Nanobody substitutions at a loop-rich site on a Tox-ART-HYD1 domain

A surface made mostly of loops poses a mixed chemical problem: exposed backbone groups need hydrogen-bond partners, while charged and nonpolar side chains lie close together and call for different neighbors. The site considered here, on the Tox-ART-HYD1 domain-containing protein of Mizuhopecten yessoensis, was such a surface, and the binder was a nanobody. All structures and effects described were computed, and none was confirmed by experiment.

Target sequence: MAGEQTQTLYHHTTKEGANGILKSGHIKESTDMKIGAVYGPGVYMTSYGPEKSQEEIALNNYGNQKGIAIKILQAGKTDAIIAIDIPISQVDKVNSIRDIYIANGNVTLRDKKYSLYVRDVCGNAIIRLQCNSHLSSRSSNDVL

Starting nanobody: EVQLVESGGGLVQAGGSLRLSCVASGIDIGSRDMAWYRQPPGNERDWVATIRSDGTFYADSVKGRFTVSRDNAKNTLYLQMNSLEPEDTATYYCWDRKSQIWGQGTLVTVSS

Backbone model:
């Protein structure tokens, strides 16, 4: 049912990753934590959105290790942004120093308002898509 | 008010086994996502294992050797560590995701 309090969180990824997410309709939870300090399985998001530089996001998401951040930037892992209005009850803030939120399990897009941004050559985030919830329930309490 | 107390650490020979315990108070452990982390000497804390209502999850470095479990009646989280290697030497912490509370840790030293 619509009506749960939501917040906007951002998933930063490659352009290819964003396309895959849109095609499958969900962000897959990660269990393979090879870089930096991690908080276990989940979908990792941040309140840092398109207004932040790609370097700020890489440092936030992968720990303040400049060498790792450079590799993340070079791999394009901050080149696309999925903005998602997600219920507050579905996520936990898991680090007080870095802005990191985790959702358990895959995050489904279909029942949520979301947007896609893609970074241009200057690093500016350009909106490419905005979608409202696609739930067909047509409840009078739907936010859309 | 959440407290987590780890125990069961010690000195063990490579190839050996230990079982760590984490006794919780202030929460009902059966309803929580909980995890084990470890901090090797001079390094950051690394994730080891997580237990959730939908299953258990392990870092690649411990998969197949370590098992996380819990006893809800005793409000206790366990980490069974088998086939220990010197690289497993660390202080081990349990962690409750929701409260973000850590235990004080228990030291495991694996000697060759």
């Amino acid at each position: 049912m619509a009506g749960e309090q939501t917040q906007t969180l951002y998933h930063h990824t490659t352009k290819e990753g964003a396309n895959g997410i849109l095609k499958s309709g969900h962000i897959k939870e990660s269990t393979d934590m090879k870089i930096g300090a991690v908080y276990g399985p989940g979908v990792y998001m941040t309140s840092y959105g398109p207004e932040k530089s790609q370097e700020e996001i890489a440092l936030n998401n992968y720990g303040n290790q400049k060498g790792i951040a450079i590799k993340i930037l070079q791999a394009g892992k901050t080149d696309a942004i999925i903005a998602i209005d997600i219920p507050i009850s579905q996520v936990d803030k898991v680090n007080s120093i870095r802005d990191i939120y985790i959702a358990n399990g895959n995050v489904t897009l279909r029942d949520k308002k979301y947007s896609l941004y893609v970074r241009d050559v200057c690093g500016n985030a350009i909106i490419r898509l905005q979608c409202n919830s696609h739930l067909s329930s047509r409840s009078s309490n739907d936010v859309l | 008010e959440v407290q987590l107390v780890e125990s069961g650490g010690g000195l063990v020979q490579a190839g050996g086994s230990l079982r760590l315990s984490c006794v919780a108070s202030g929460i009902d452990i059966g309803s929580r996502d909980m995890a084990w982390y470890r901090q090797p000497p001079g390094n950051e804390r690394d994730w080891v294992a997580t237990i959730r209502s939908d299953g258990t999850f392990y870092a690649d470095s411990v998969k197949g050797r370590f098992t996380v479990s819990r006893d809800n009646a005793k409000n206790t989280l366990y980490l069974q560590m088998n086939s220990l290697e010197p690289e497993d030497t660390a202080t081990y912490y349990c962690w409750d995701r929701k409260s973000q509370i850590w235990g004080q840790g228990t030291l495991v030293t694996v000697s060759s």

Residues are numbered sequentially along each chain, not by an antibody convention. In the starting model, the nanobody's framework residues Y37 and W47 and CDR2 residues T50 and F57 met the target loop running from V38 to P41. Binder R52 formed a salt bridge with target E29 and, along with binder D33 and R97, hydrogen-bonded to target N104. In CDR3, W95 lay against target Y39, R97 against I102, and Q100 against V94. Each mutant was compared with its parent, the best design up to that point.

Mutant 1. D33T/T50V/K98T was predicted to impair binding severely. In the parent, D33 in CDR1 hydrogen-bonded to target N104, T50 rested on target P41, and K98 in CDR3 only grazed target D92. The substitutions removed two charges and exchanged the hydroxyl at position 50 for a methyl group. The mutant could not be placed reliably on the target, and the loss could not be assigned to any one change.

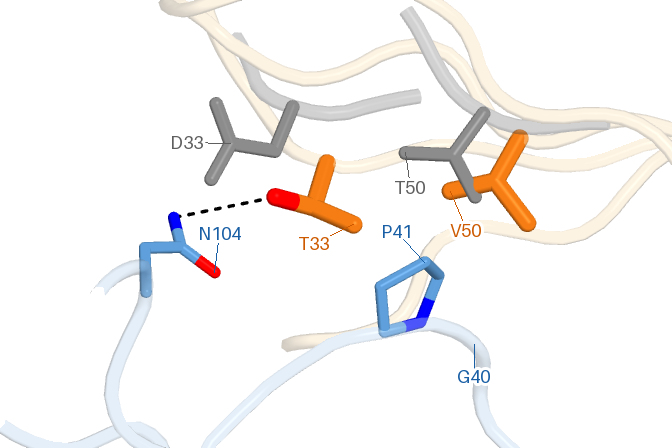
T50V and D33T near target G40, P41 and N104, with old side chains in gray, new ones in orange and target residues in blue. Dashes in these pictures mark polar contacts in a single prediction; the discussion ignores those that don't recur across predictions.

Mutant 2. F57I gave a predicted loss. The phenyl ring of this CDR2 residue had lain against target P41, and with isoleucine the position of the nanobody became uncertain. Proline packs well on aromatic faces, so hydrophobicity alone was probably not enough to replace the flat ring.

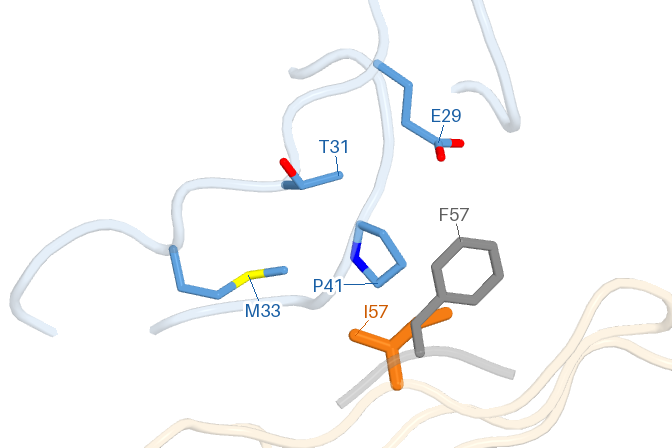
F57I with target E29, T31, M33 and P41.

Mutant 3. F57V was also disfavored by the calculation, and no dependable complex emerged. Valine is branched like isoleucine but shorter, and presumably it too covered target P41 less well than phenylalanine had.

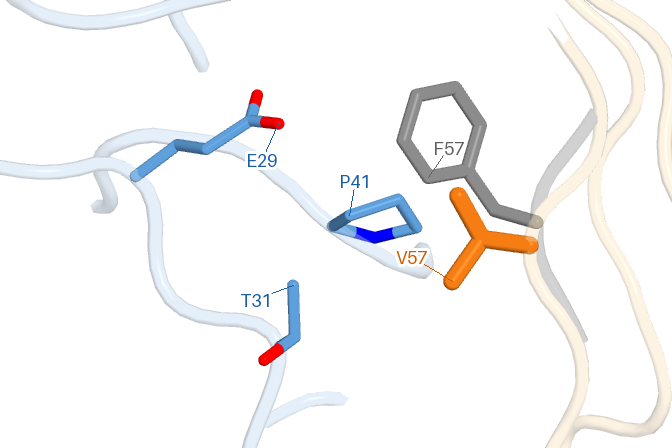
F57V with target E29, T31 and P41.

Mutant 4. T50F was predicted to improve binding. Where threonine had touched only target P41, the new CDR2 ring packed against M33, G40 and P41. Glycine leaves its backbone open to a flat side chain, and methionine and proline offer nonpolar surface, which probably explains the fit. Nearby, binder W47 lost contact with target G40, and binder R52 gained a hydrogen bond to the backbone of target P41. Binder D33 also came close to target D92, pairing two negative charges. This mutant became the parent.

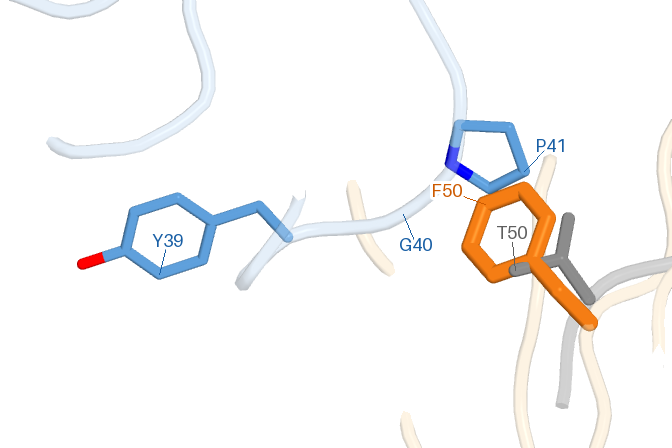
T50F beside target Y39, G40 and P41.

Mutant 5. For F50Y the predicted effect was strongly negative. A single added hydroxyl turned a ring seated among target M33, G40 and P41 into one for which no convincing arrangement was found. The space may have been too tight for the extra atom, or may have buried it without a hydrogen-bond partner.

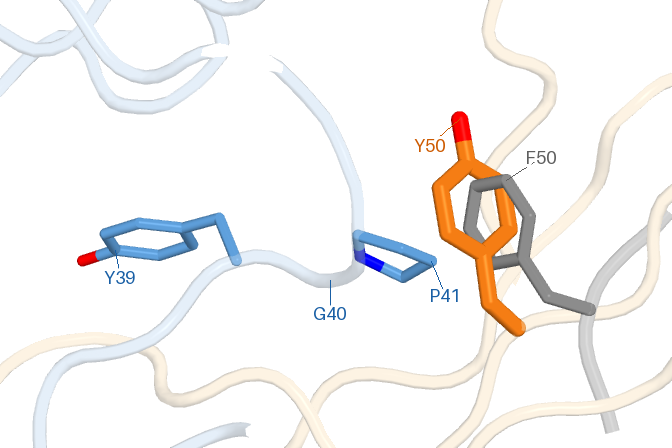
F50Y beside target Y39, G40 and P41.

Mutant 6. S99T was predicted to be harmless but brought no clear gain. Neither serine nor threonine at this CDR3 position made a lasting contact with the target. Binder W47 picked up a hydrogen bond to the backbone of target A37 and regained its contact with G40, without appreciable benefit. The parent was retained.

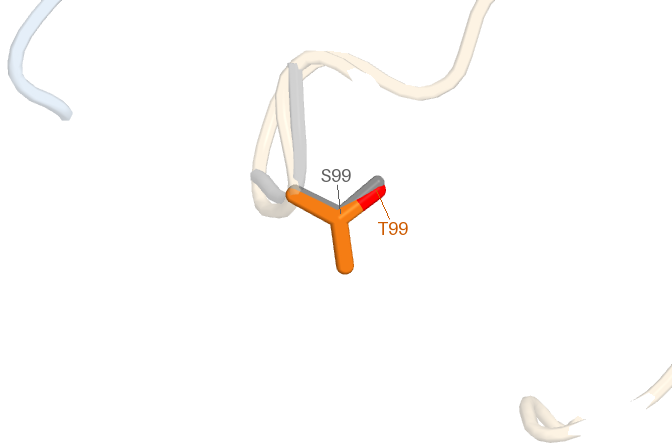
S99T, with the old binder laid onto the new pose and no target residue close enough to be drawn.

Mutant 7. R52L produced a large predicted loss. In the parent, this CDR2 arginine formed the salt bridge to target E29, hydrogen-bonded to the P41 backbone and to N104, and also packed on N104. Leucine offers nonpolar bulk but has no charge or side-chain donors. The lack of a well-defined complex suggested that the polar end of the arginine was important in locating the nanobody.

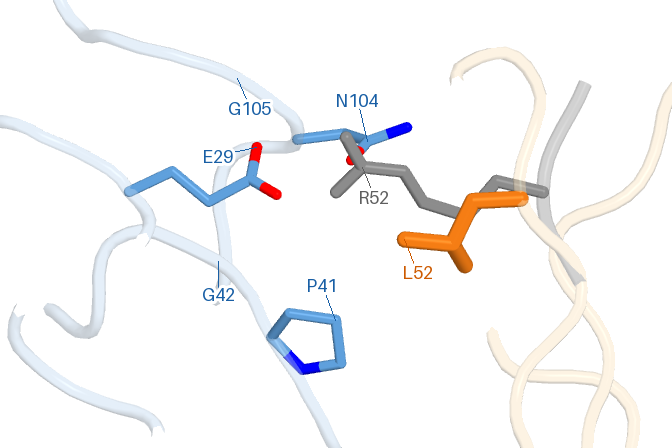
R52L among target E29, P41, G42, N104 and G105.

Mutant 8. R52L/F57Y/K98Q was strongly disfavored by the calculation, again with no trustworthy placement. Besides removing the arginine, it added a hydroxyl to the ring on target P41 and neutralized a lysine that only brushed target D92 and K93. Since R52L alone had been very damaging, the result said little about the other two substitutions, except that they did not rescue it.

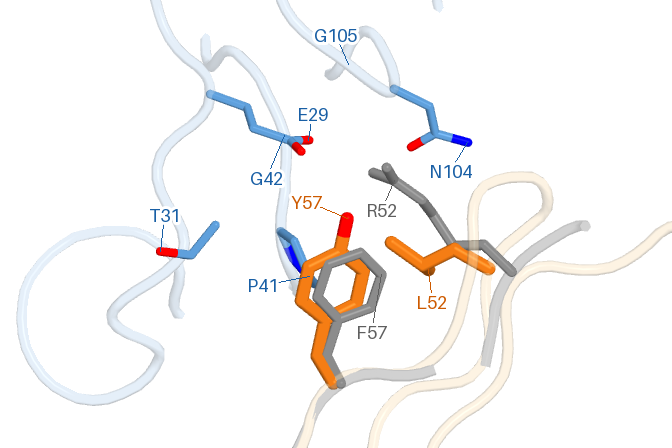
R52L and F57Y laid onto the earlier design's pose, with target E29, T31, P41, G42, N104 and G105.

Mutant 9. F57R was predicted to be very harmful. Although the site includes acidic E29, a flexible cation did not stand in for the ring on target P41, and the binding mode was left unresolved. Together with the isoleucine and valine results, this pointed to a preference for an aromatic face at position 57.

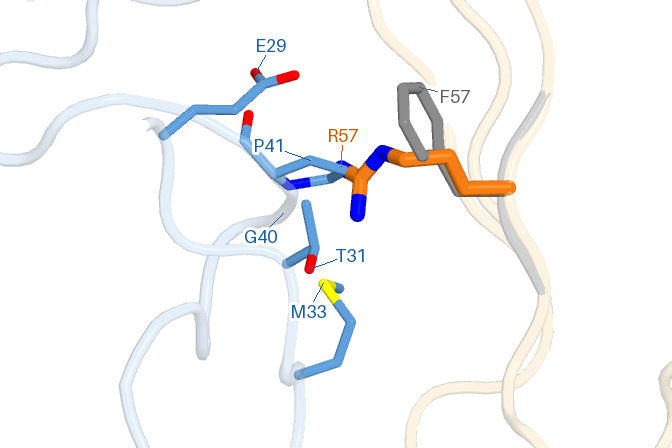
F57R laid onto the earlier design's pose, with target E29, T31, M33, G40 and P41.

Mutant 10. K98T/S99T/Q100N yielded a predicted gain. In place of the lysine's glancing contacts, T98 packed on and hydrogen-bonded to target D92, and its main chain paired with that of target N95. Position 99, previously without a stable contact, now hydrogen-bonded to N95 through its own backbone. N100 kept the glutamine's packing on target V94 and N95 and added a hydrogen bond to the N95 backbone. Shorter side chains may have let CDR3 lie closer to this loop. S99T had been neutral alone, and no single substitution could be credited, so all three passed into the new parent.

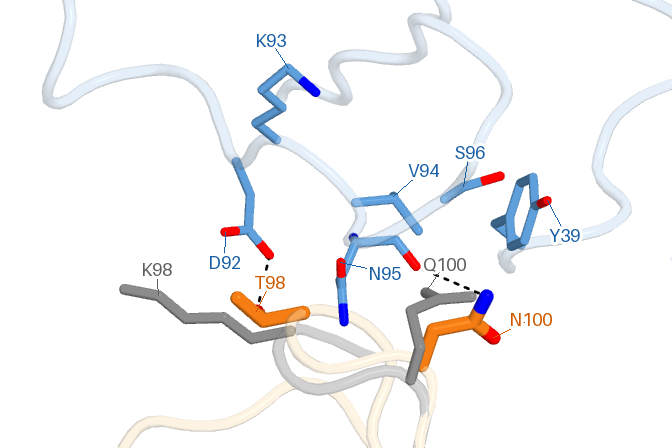
Q100N and K98T with target Y39, D92, K93, V94, N95 and S96.

Mutant 11. R97P/T98D/N100Q was predicted to impair binding greatly. Binder R97 had packed on target Y39 and I102 while hydrogen-bonding to N104 and the P41 backbone. Proline cannot span those partners, and it constrains the main chain. Aspartate at position 98 put an acid where threonine had contacted target D92, and glutamine lengthened the amide that had bonded to the target N95 backbone. Any of these might have contributed, but there was no reliable model to distinguish them.

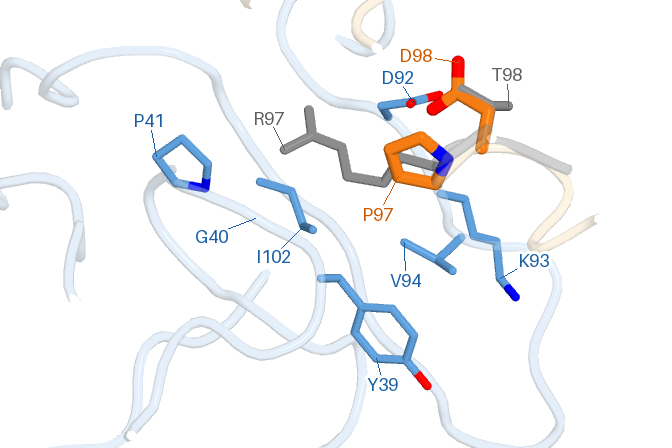
R97P and T98D laid onto the earlier design's pose, with target Y39, G40, P41, D92, K93, V94 and I102.

Mutant 12. The predicted effect of F50L/F57G/N100D was strongly negative. Both phenyl rings on target P41 were removed, and the amide beside target V94 and N95 became a carboxylate, which cannot donate a hydrogen bond. The complex was poorly defined. Losing the rings was a plausible cause given the earlier mutants, although it was not separated from the change at position 100.

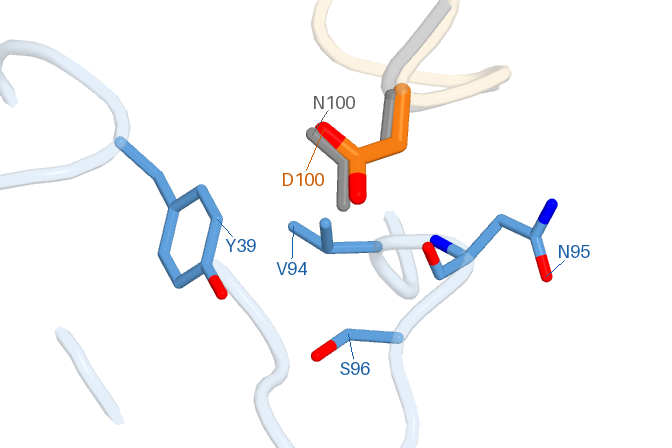
N100D laid onto the earlier design's pose, with target Y39, V94, N95 and S96.

Mutant 13. D33T/R97T/N100T led to a large predicted loss, with no credible docked arrangement. It removed the acid near target D92 but also shortened the side chains at positions 97 and 100, which had reached target Y39, I102, N104 and N95. Both mutants lacking R97 had now fared badly, hinting that its length and donors mattered, though each carried other substitutions.

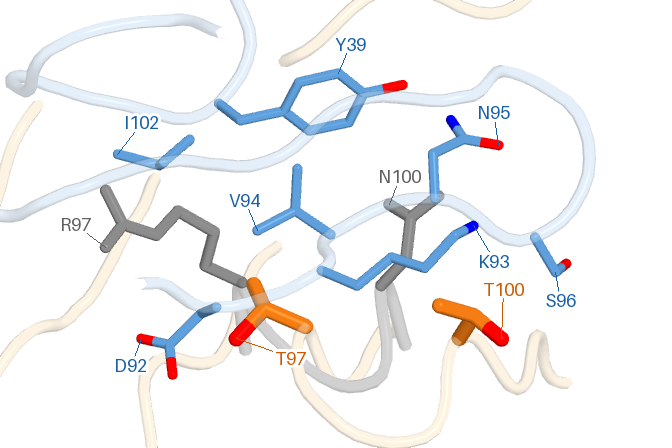
R97T and N100T with target Y39, D92, K93, V94, N95, S96 and I102.

Mutant 14. D33T alone was predicted to be helpful. Threonine preserved the hydrogen bond to target N104 while removing the negative charge beside target D92. Binder R97 now formed a salt bridge with D92, and binder F50 extended its packing to target Y39. Relief of repulsion probably outweighed the loss of the hydrogen bonds from binder Y37 to the target V38 backbone and from binder R52 to target N104. The substitution had appeared in mutants 1 and 13, where the accompanying changes or a different parent presumably masked its value. It was carried forward.

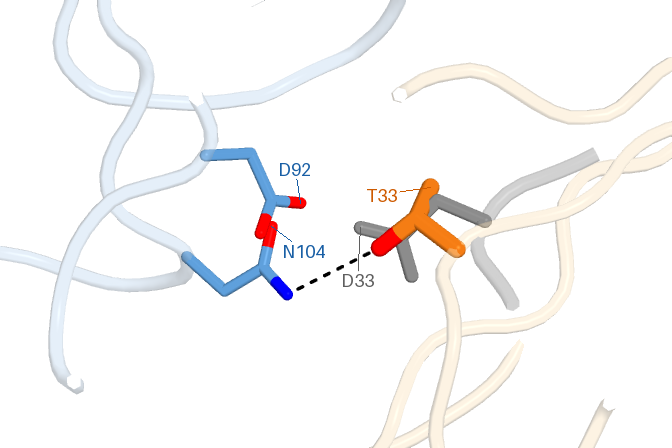
D33T with target D92 and N104.

Mutant 15. T33L/F50L/T98Y was heavily disfavored by the calculation. Leucine at position 33 could not keep a side-chain hydrogen bond to target N104, and leucine at position 50 gave up the flat ring on target M33, Y39, G40 and P41. Tyrosine added bulk where the backbone of T98 paired with that of target N95. The mutant could not be positioned with confidence, and the individual effects remained unknown.

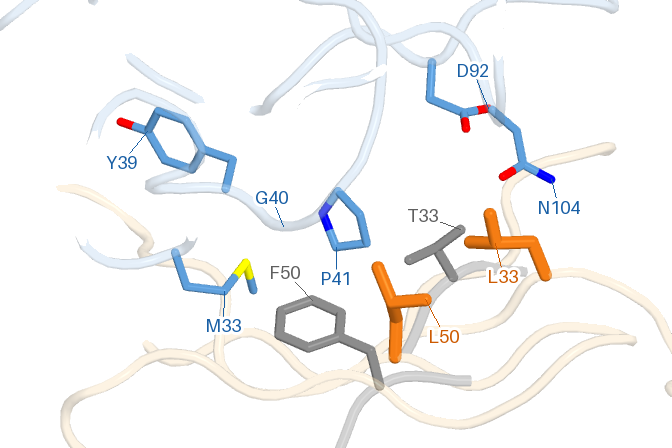
F50L and T33L with target M33, Y39, G40, P41, D92 and N104.

The best design was mutant 14, which carried D33T/T50F/K98T/S99T/Q100N relative to the start. It was predicted to bind far better than the starting nanobody, and its interface was modelled with confidence.

Final nanobody: EVQLVESGGGLVQAGGSLRLSCVASGIDIGSRTMAWYRQPPGNERDWVAFIRSDGTFYADSVKGRFTVSRDNAKNTLYLQMNSLEPEDTATYYCWDRTTNIWGQGTLVTVSS

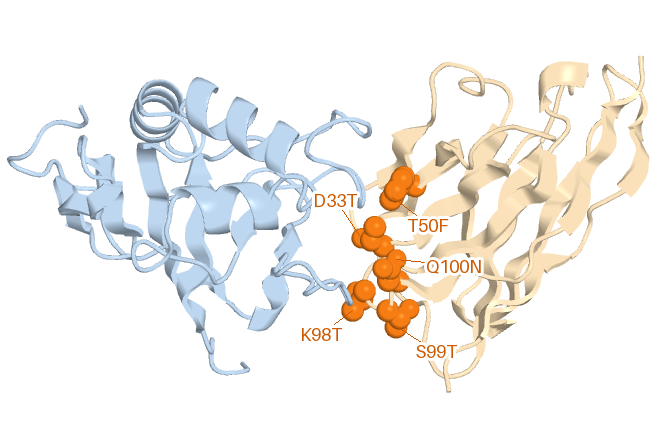
The final complex, with the target in pale blue, the binder in pale orange and side chains that differ from the start as orange spheres.

The predictions favored a binder that covered the target's M33 and Y39 to P41 patch with aromatic rings: phenylalanine at positions 50 and 57, flanked by W47 and W95, which were never varied. They favored arginine at position 52 to pair with target E29, and a small, neutral hydrogen-bonding residue at position 33 to meet target N104 without repelling D92. Binder R97 linked target Y39, P41, D92, I102 and N104, although it was never tested alone. Short polar residues at positions 98 to 100 were favored as a group, in a CDR3 that hydrogen-bonded to target N95 largely through backbone atoms. The calculations argued against tyrosine at position 50, branched aliphatic or positively charged side chains at position 57, loss of the arginine at position 52, and an acid at position 33.